Researcher: The target is a DinB-like domain-containing protein from Actinomycetota: MSEQLDLFDRHTNEFLDALALIPDIKRKISIGGEWSAAFIVHHTADVEVQFAARYLLLLGAENPPLIFFDENLYPDRLDYAGRTLSKSLAAIVGIRTMMSETLGKLQSADWDRTMTHGDGKTATLSRLVEKADGHIVSHTEQLRSLAALL

The starting binder is a nanobody, numbered sequentially along its chain: QVQLQESGGGLVQAGGSLRVSCAASGRTFFINSFAWFRQAPGKEREFLAAMTDSGNEKYGDSVRGRFTISRDYAKNSVDLQLDGLRPEDTAVYYCAAQKRPKLSSDPEDYDYWGQGTQVTVSS

Here is the predicted structure of the unmutated complex.
Amino acid sequence: MSEQLDLFDRHTNEFLDALALIPDIKRKISIGGEWSAAFIVHHTADVEVQFAARYLLLLGAENPPLIFFDENLYPDRLDYAGRTLSKSLAAIVGIRTMMSETLGKLQSADWDRTMTHGDGKTATLSRLVEKADGHIVSHTEQLRSLAALL
Amino acid sequence: QVQLQESGGGLVQAGGSLRVSCAASGRTFFINSFAWFRQAPGKEREFLAAMTDSGNEKYGDSVRGRFTISRDYAKNSVDLQLDGLRPEDTAVYYCAAQKRPKLSSDPEDYDYWGQGTQVTVSS
């Protein structure tokens, strides 16, 4: 799992670097109805909060239930348009750096710990971390593509 | 443009398994959810499964526990594992995608569609 955590840390930095390609005054620009950079940052922050909560629940309980969240509702209900971009960015960095340290101290058996979907299927800690990491990688690519259009 | 191409369909005996795959090409970095539907002749499209960019999953009632949606980030594909297949599962299987990270069973929420792959389950 140390290779996965090295990638995890690098992917956090790559997200920051991708955002830095977009000047501050352009971060609310939407092209073709697509998400703006600010929207991407807010969305990523809220998903990171949700995944961190999953890791902690899984590590603190035996096979706990996976709690669903509907990220599609967040932009309106949490007012992404009025939200401060720097605060969402601070949350991403704070959560991922805290989780990188926490996960780096785990033993091999901890990575196989599970939580259960409502349909009875299980997810391991390893798989949940992989999903969260794939998610920020996708949004890093999204930021890079947006930067190339601005 | 986004193009979706399904593969992996075929003929399989009842009780068997099959994996169908959806490869996305073009401007795919703006796609934030995928879904699988199927359609048998003379029937409406039936929702099978959806997955958002965060990995949240939803399944149709008829396939719950038998079908599994997954994403392969290395291959940039979204797969549907079909287990415990029955003759009633015979249909064309369609991949769909949309820009919102929405778990939707409504085909009208999806902007992009593949051409489908035939799955045939013999008795």

Where does it sit?

Modeller: Every structure and every gain, loss or tie here is a computational estimate, not a measurement. The site combines target helices, bearing His43, Glu71, Lys131, His135 and Gln142, with loops bearing Glu34, Trp35 and Phe69. The binder's CDR2 lies by Glu71 and the histidines, CDR1 by Glu34 and Gln142, and CDR3 by Trp35 and Asn72.

Researcher: Call the best design so far the parent. Is predicted binding preserved with p.Thr52Lys and p.Asp53Tyr in CDR2?

Modeller: No, it's predicted to fall sharply. The parent's Thr52 hydrogen-bonds to target Glu71, and Asp53 to His43, His135 and His139. The variant has no reliable placement. Both replacements are larger, so crowding is plausible, but neither can be blamed alone.

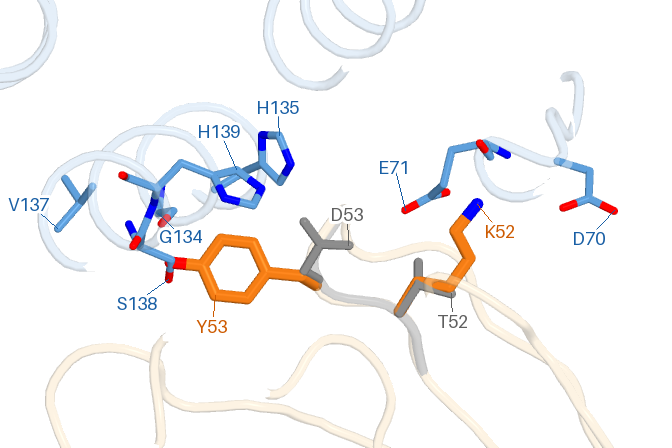
p.Thr52Lys and p.Asp53Tyr on the parent's pose near target Glu71, His135 and His139, with old side chains gray, new ones orange and target residues blue. The close-ups each come from a single predicted structure, whose polar contacts are dashed; the text follows the consensus of the predictions, so the two can differ.

Researcher: What would you expect from p.Tyr59Glu in CDR2 with p.Pro101Asn in CDR3?

Modeller: Probably no change in binding, so the parent stays. Tyr59 only grazes target Asp119 and Lys121, and Glu59 puts a like charge near Asp119. Pro101 rests on target Trp35 and Glu71; Asn101 keeps the Trp35 contact and hydrogen-bonds to Glu71 and Asn72. Those gains may be offset by repulsion and by losses elsewhere, including Gly55's bond to target Lys131.

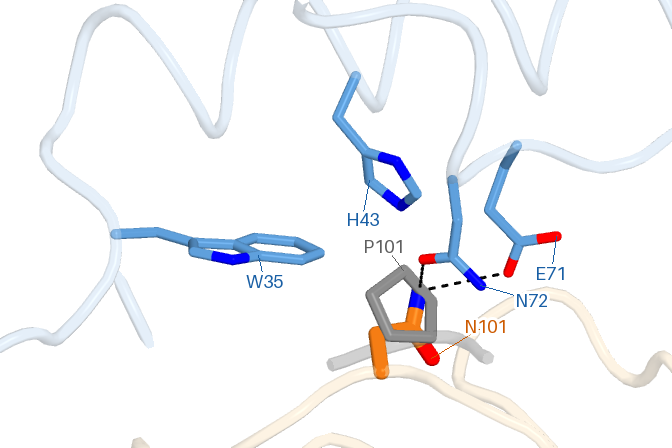
p.Pro101Asn with target Trp35, His43, Glu71 and Asn72.

Researcher: Would it be predicted to bind better or worse after p.Ser54His in CDR2?

Modeller: Much worse, apparently. Ser54 fits against target Val47 and Phe69 and hydrogen-bonds to Glu71. With histidine, no dependable pose emerges, which suggests that a recess suited to a small hydroxyl cannot hold a ring.

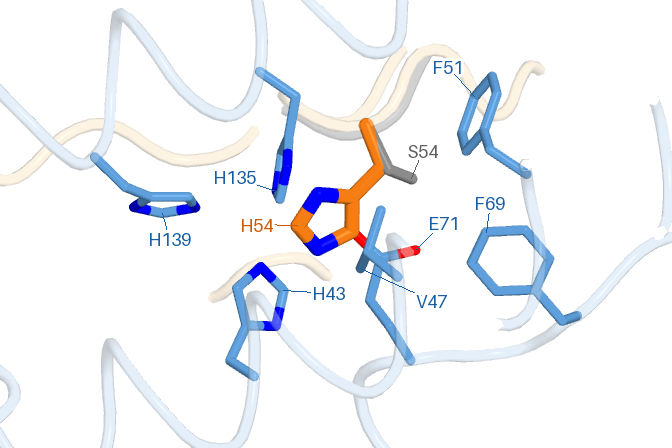
p.Ser54His on the parent's pose, with target Val47, Phe69 and Glu71.

Researcher: Does the modelled binding survive p.Asn56Ile with p.Glu57Tyr, both in CDR2?

Modeller: No, it's predicted to be greatly reduced. Asn56 hydrogen-bonds to target Arg54, Glu71 and the Phe69 backbone, while Glu57 forms a salt bridge with Lys131. The new pose is uncertain, but isoleucine has no polar group and tyrosine no charge, so either loss could matter.

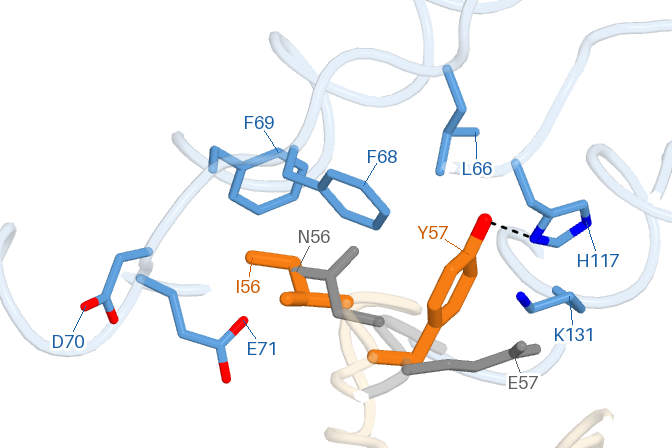
p.Asn56Ile and p.Glu57Tyr with target Phe69, Glu71 and Lys131.

Researcher: What should p.Arg27Glu in CDR1 and p.Asn56Arg do to binding?

Modeller: Probably weaken it severely. Arg27 only brushes target Leu149, making the well-connected Asn56 the likelier cause. Arginine is much longer and would bring positive charge toward target Arg54, though without a trustworthy pose that is inference.

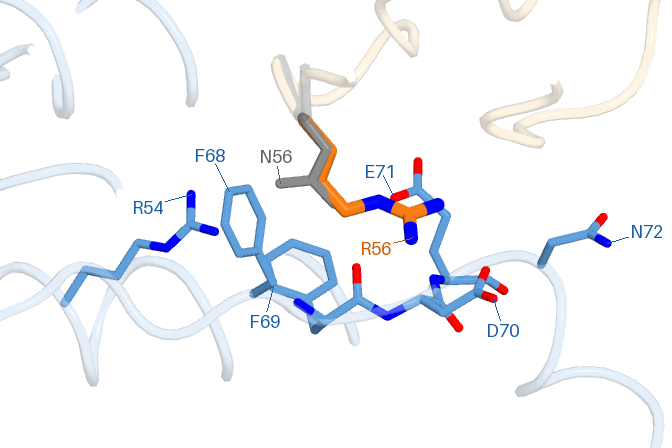
p.Asn56Arg on the parent's pose, with target Arg54, Phe69 and Glu71.

Researcher: Better or worse with p.Phe29Glu in CDR1 and p.Thr52Gly?

Modeller: Worse, by the prediction. Phe29 lies against target Ser145, and Thr52 both touches and hydrogen-bonds to Glu71. Glycine removes that side chain and may loosen CDR2, but the variant's position is unresolved and the two effects can't be separated.

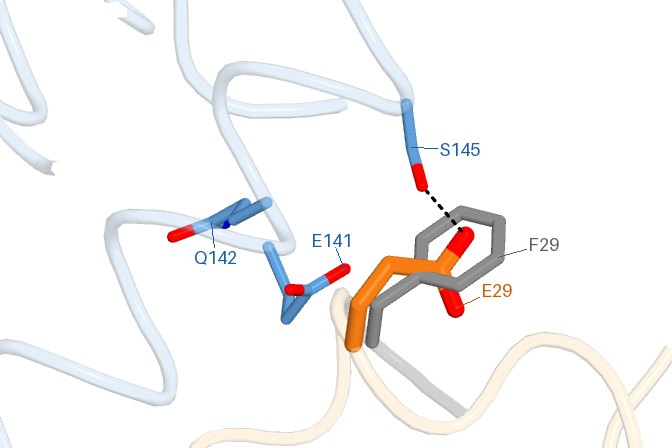
p.Phe29Glu with target Glu141, Gln142 and Ser145.

Researcher: Is predicted binding preserved with p.Asn56Tyr alone?

Modeller: No, it's expected to drop steeply, and no convincing complex forms. With the isoleucine and arginine variants, this suggests that position 56 needs asparagine's compact amide, which can both donate and accept hydrogen bonds among target Arg54, Phe69 and Glu71.

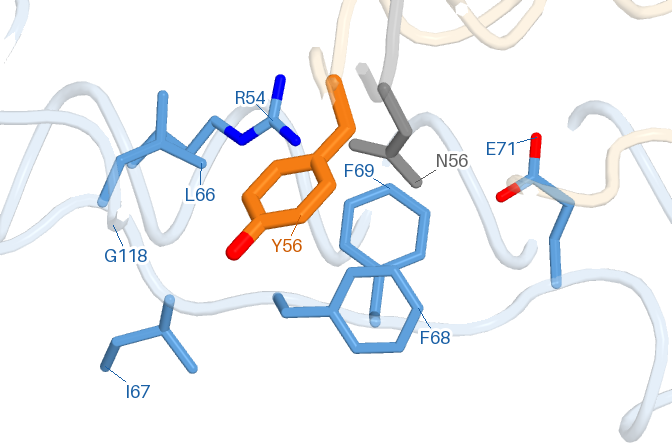
p.Asn56Tyr with target Arg54, Phe69 and Glu71.

Researcher: What do you expect of p.Thr28Pro and p.Phe34Met in CDR1?

Modeller: Probably nothing for binding. Neither position touches the target consistently, before or after. The binder's Phe29 picks up contacts with target Glu34 and Leu146, to no evident benefit, and the parent stands.

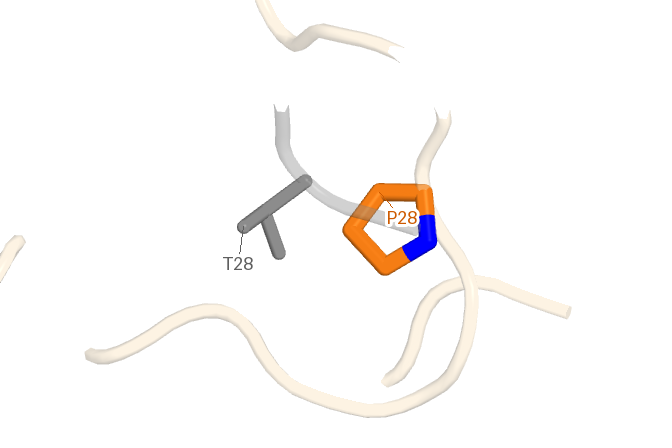
p.Thr28Pro, with no target residue close enough to draw.

Researcher: Would p.Phe30Tyr, also in CDR1, make it bind better or worse?

Modeller: Neither, it should be similar. Phe30 packs against target Glu34 and Gln142, whereas Tyr30 keeps only Glu34. The added hydroxyl seems tolerated but finds no partner, so we keep phenylalanine.

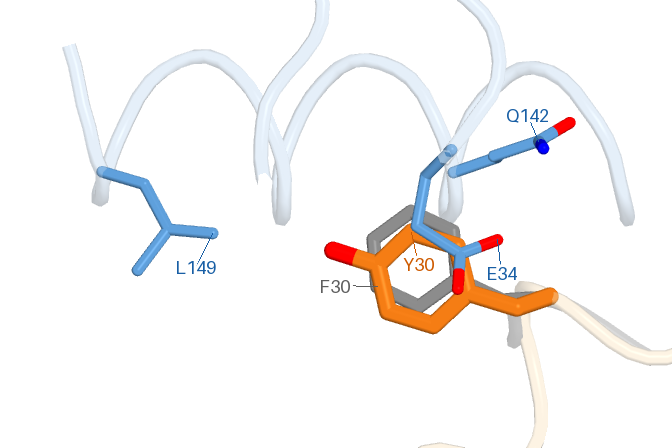
p.Phe30Tyr with target Glu34, Gln142 and Leu149.

Researcher: Does modelled binding hold with p.Arg100Gly and p.Lys102Arg in CDR3?

Modeller: No, it's predicted to be reduced. Arg100 skims target Asn72 and Lys102 rests on it; the variant can't be placed with confidence. Such modest contacts explain little, though glycine might make the loop too flexible.

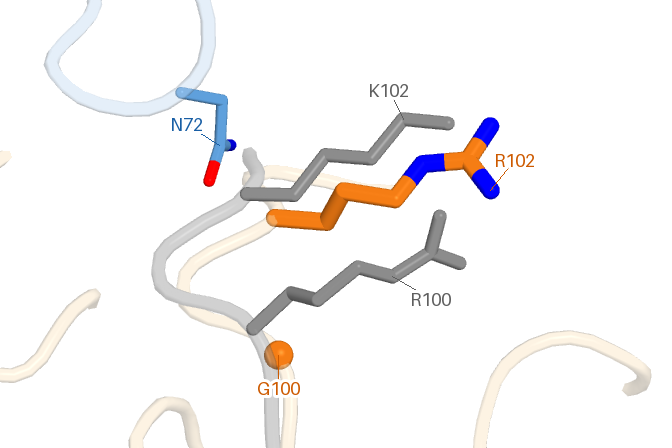
p.Arg100Gly and p.Lys102Arg with target Asn72.

Researcher: What would p.Asp53Val in CDR2 do to binding?

Modeller: Probably strengthen it, and this variant becomes the parent. Asp53 hydrogen-bonds to target His43, His135 and His139, but also sits near the negative Glu71. Val53 gives up those bonds and keeps the packing on His135. Relieving the repulsion, and no longer stripping water from a carboxylate, may outweigh the lost bonds.

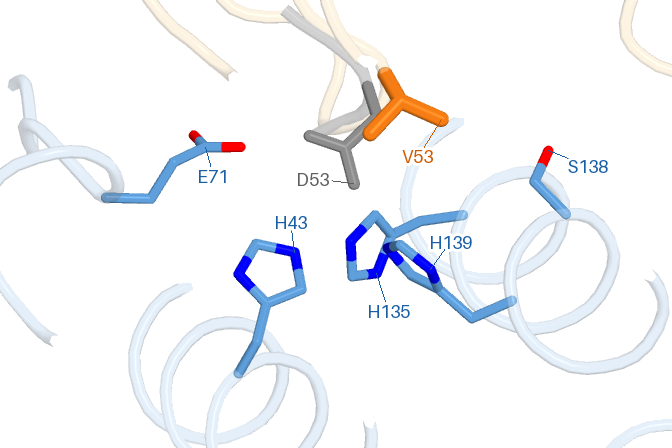
p.Asp53Val with target His43, Glu71, His135 and His139.

Researcher: Better or worse after p.Phe29Arg and p.Ser54Lys?

Modeller: Far worse, the prediction says. In this parent, Phe29 leans on target Glu34, while Ser54 bonds to Glu71 and touches His135. Positive charges near glutamates look attractive, yet no credible pose results. As with histidine, bulk at 54 is suspect, although Arg29 may contribute.

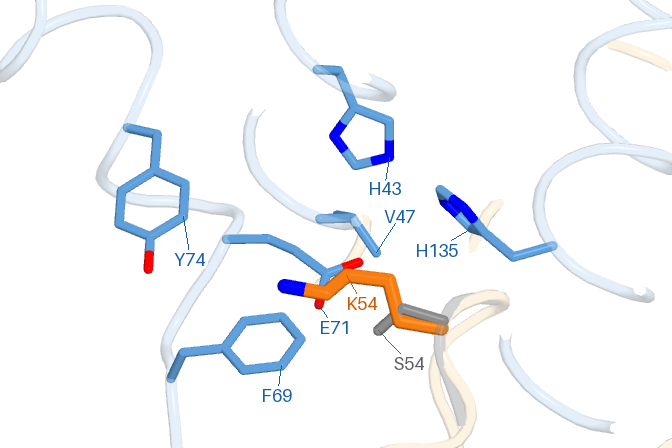
p.Ser54Lys on the parent's pose, with target Val47, Glu71 and His135.

Researcher: Is predicted binding preserved with p.Asn32Phe in CDR1 and p.Lys102Tyr in CDR3?

Modeller: No, a large loss is predicted. Asn32 sits against target Trp35, and Lys102 now only just reaches Asn72. The new rings may not fit, but the placement is too doubtful to say which matters.

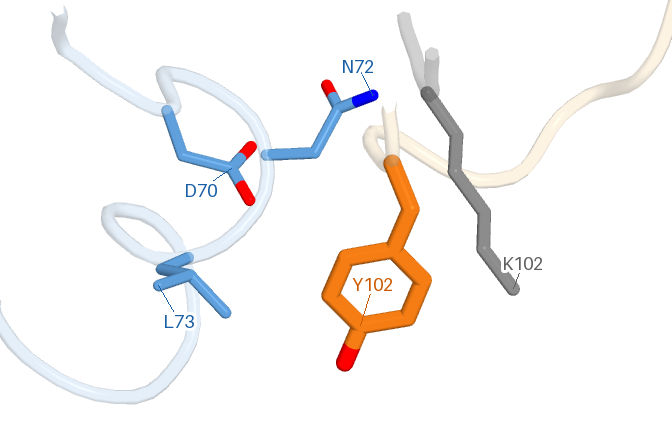
p.Lys102Tyr with target Asp70, Asn72 and Leu73.

Researcher: What would you expect from p.Phe30Tyr together with p.Thr52His?

Modeller: Probably much weaker binding, with no settled pose. Phe30 now packs on target Ser138, His139 and Gln142, its backbone bonding to Glu34, while Thr52 hardly meets Glu71. Tyr30 is neutral in the starting design, which points toward His52, but position 30's surroundings have changed too.

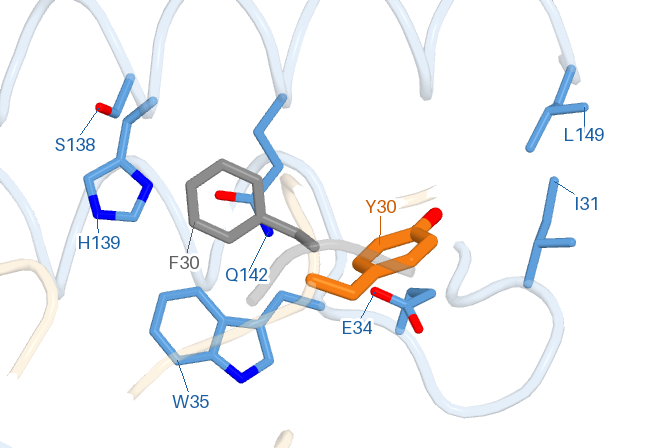
p.Phe30Tyr on the parent's pose, with target Glu34, Ser138, His139 and Gln142.

Researcher: Would it bind better or worse with p.Phe29Glu and p.Phe30Leu?

Modeller: Better, as modelled, and both are carried forward. Phe29 touches target Glu34; Glu29 instead lies along Glu141, Gln142 and Ser145, hydrogen-bonding to the serine. Leu30 gives up Phe30's helix contacts and backbone bond, and packs on Glu34. The binder's Arg27 gains a salt bridge to Glu34 and a bond to Ser145. The pair seems to resettle CDR1 to suit this polar surface. Glu29 also appears in the weaker Gly52 variant, so its context matters.

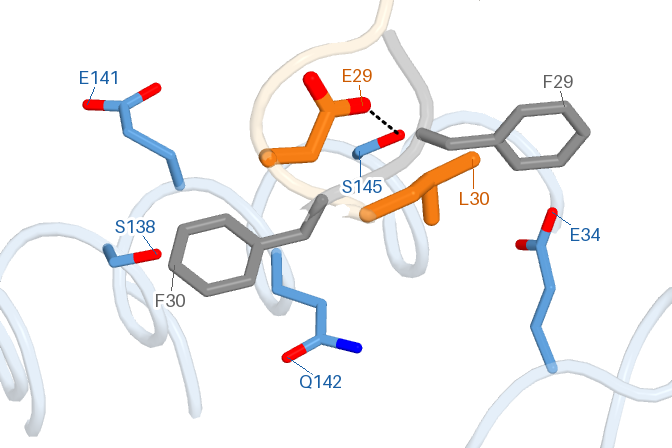
p.Phe29Glu and p.Phe30Leu with target Glu34, Glu141, Gln142 and Ser145, the old binder laid onto the new pose.

Researcher: Does modelled binding survive p.Asn32Ser with p.Thr52Tyr?

Modeller: No, it's predicted to be far weaker, and the pose is unreliable. The parent's Asn32 packs on target Trp35, and Thr52 on Glu71. Every replacement of Thr52, larger or smaller, accompanies a loss, hinting that its size suits the spot, though none is tested alone.

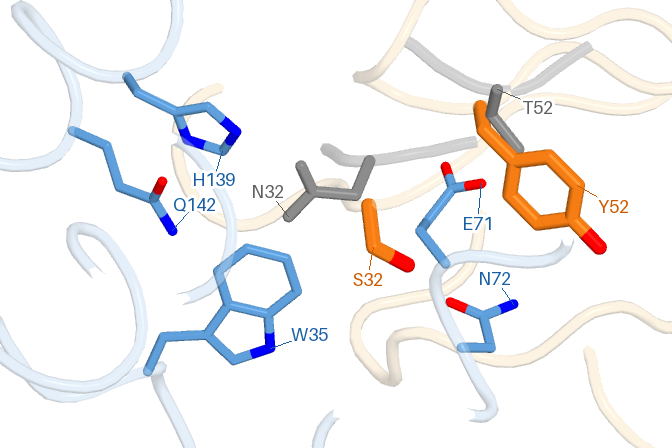
p.Asn32Ser and p.Thr52Tyr with target Trp35, Glu71 and Asn72.

Researcher: What should p.Thr28Pro in CDR1 with p.Glu108Asp in CDR3 do to binding?

Modeller: Probably strengthen it, giving a new parent. Neither position has a lasting target contact in either form, so contacts don't explain this. Proline might stiffen the resettled CDR1, but its earlier pairing is neutral, and Asp108 could equally be responsible.

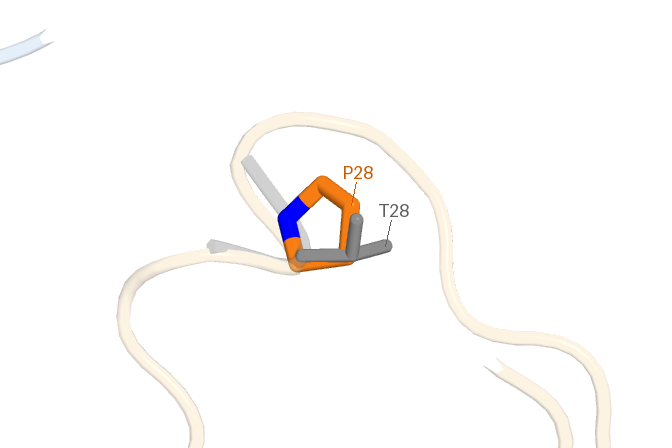
p.Thr28Pro, with no target residue near enough to show.

Researcher: Better or worse after p.Arg27Leu in CDR1 and p.Gly55Leu in CDR2?

Modeller: Much worse, apparently, with no clear predicted pose. Leucine cannot reproduce Arg27's salt bridge to target Glu34 or its bond to Ser145. Gly55 bonds to target Lys131 through its backbone, and a side chain might obstruct that close approach. Either could account for the loss.

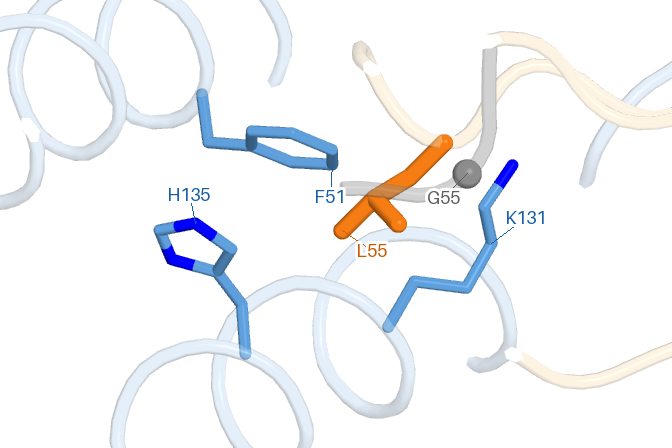
p.Gly55Leu with target Phe51, Lys131 and His135.

Researcher: Which design comes out best overall?

Modeller: The one carrying p.Thr28Pro, p.Phe29Glu, p.Phe30Leu, p.Asp53Val and p.Glu108Asp. It has a confidently modelled interface and is predicted to bind far better than the start: QVQLQESGGGLVQAGGSLRVSCAASGRPELINSFAWFRQAPGKEREFLAAMTVSGNEKYGDSVRGRFTISRDYAKNSVDLQLDGLRPEDTAVYYCAAQKRPKLSSDPDDYDYWGQGTQVTVSS

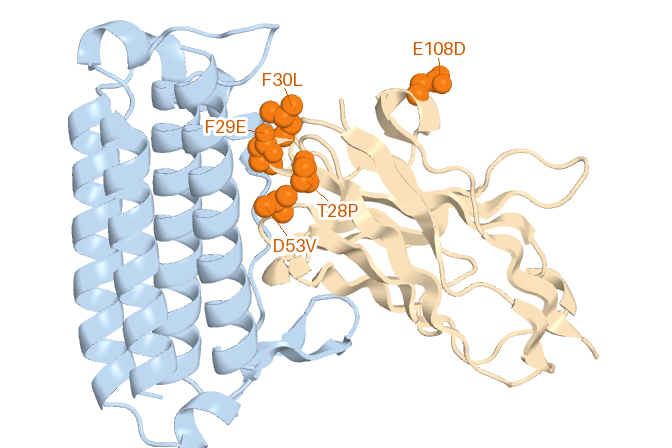
The final complex, with the target pale blue, the binder pale orange and side chains that differ from the start as orange spheres.

Researcher: So what does this target want from a binder?

Modeller: The predictions favor a compact CDR2. That means uncharged valine at 53 against target His135, small serine at 54 bonding to Glu71, and asparagine at 56 bonding to Glu71 and the Phe69 backbone. Those choices rest on single mutations. Paired mutations support, less firmly, keeping Thr52, along with Gly55 and Glu57 to hold target Lys131.

In CDR1, they favor Arg27, Glu29 and Leu30 together, spanning target Glu34 and the helix around Ser145, with Asn32 against Trp35. In CDR3, Pro101 packs on target Trp35, His43, Glu71 and Asn72, Lys102 on Asn72, and Leu103 on Phe68. Pro28 and Asp108 appear to help indirectly, as a pair.

The predictions argue against aspartate at 53, close to target Glu71, and against rings or long side chains at 52, 54 and 56, even when their charge looks complementary.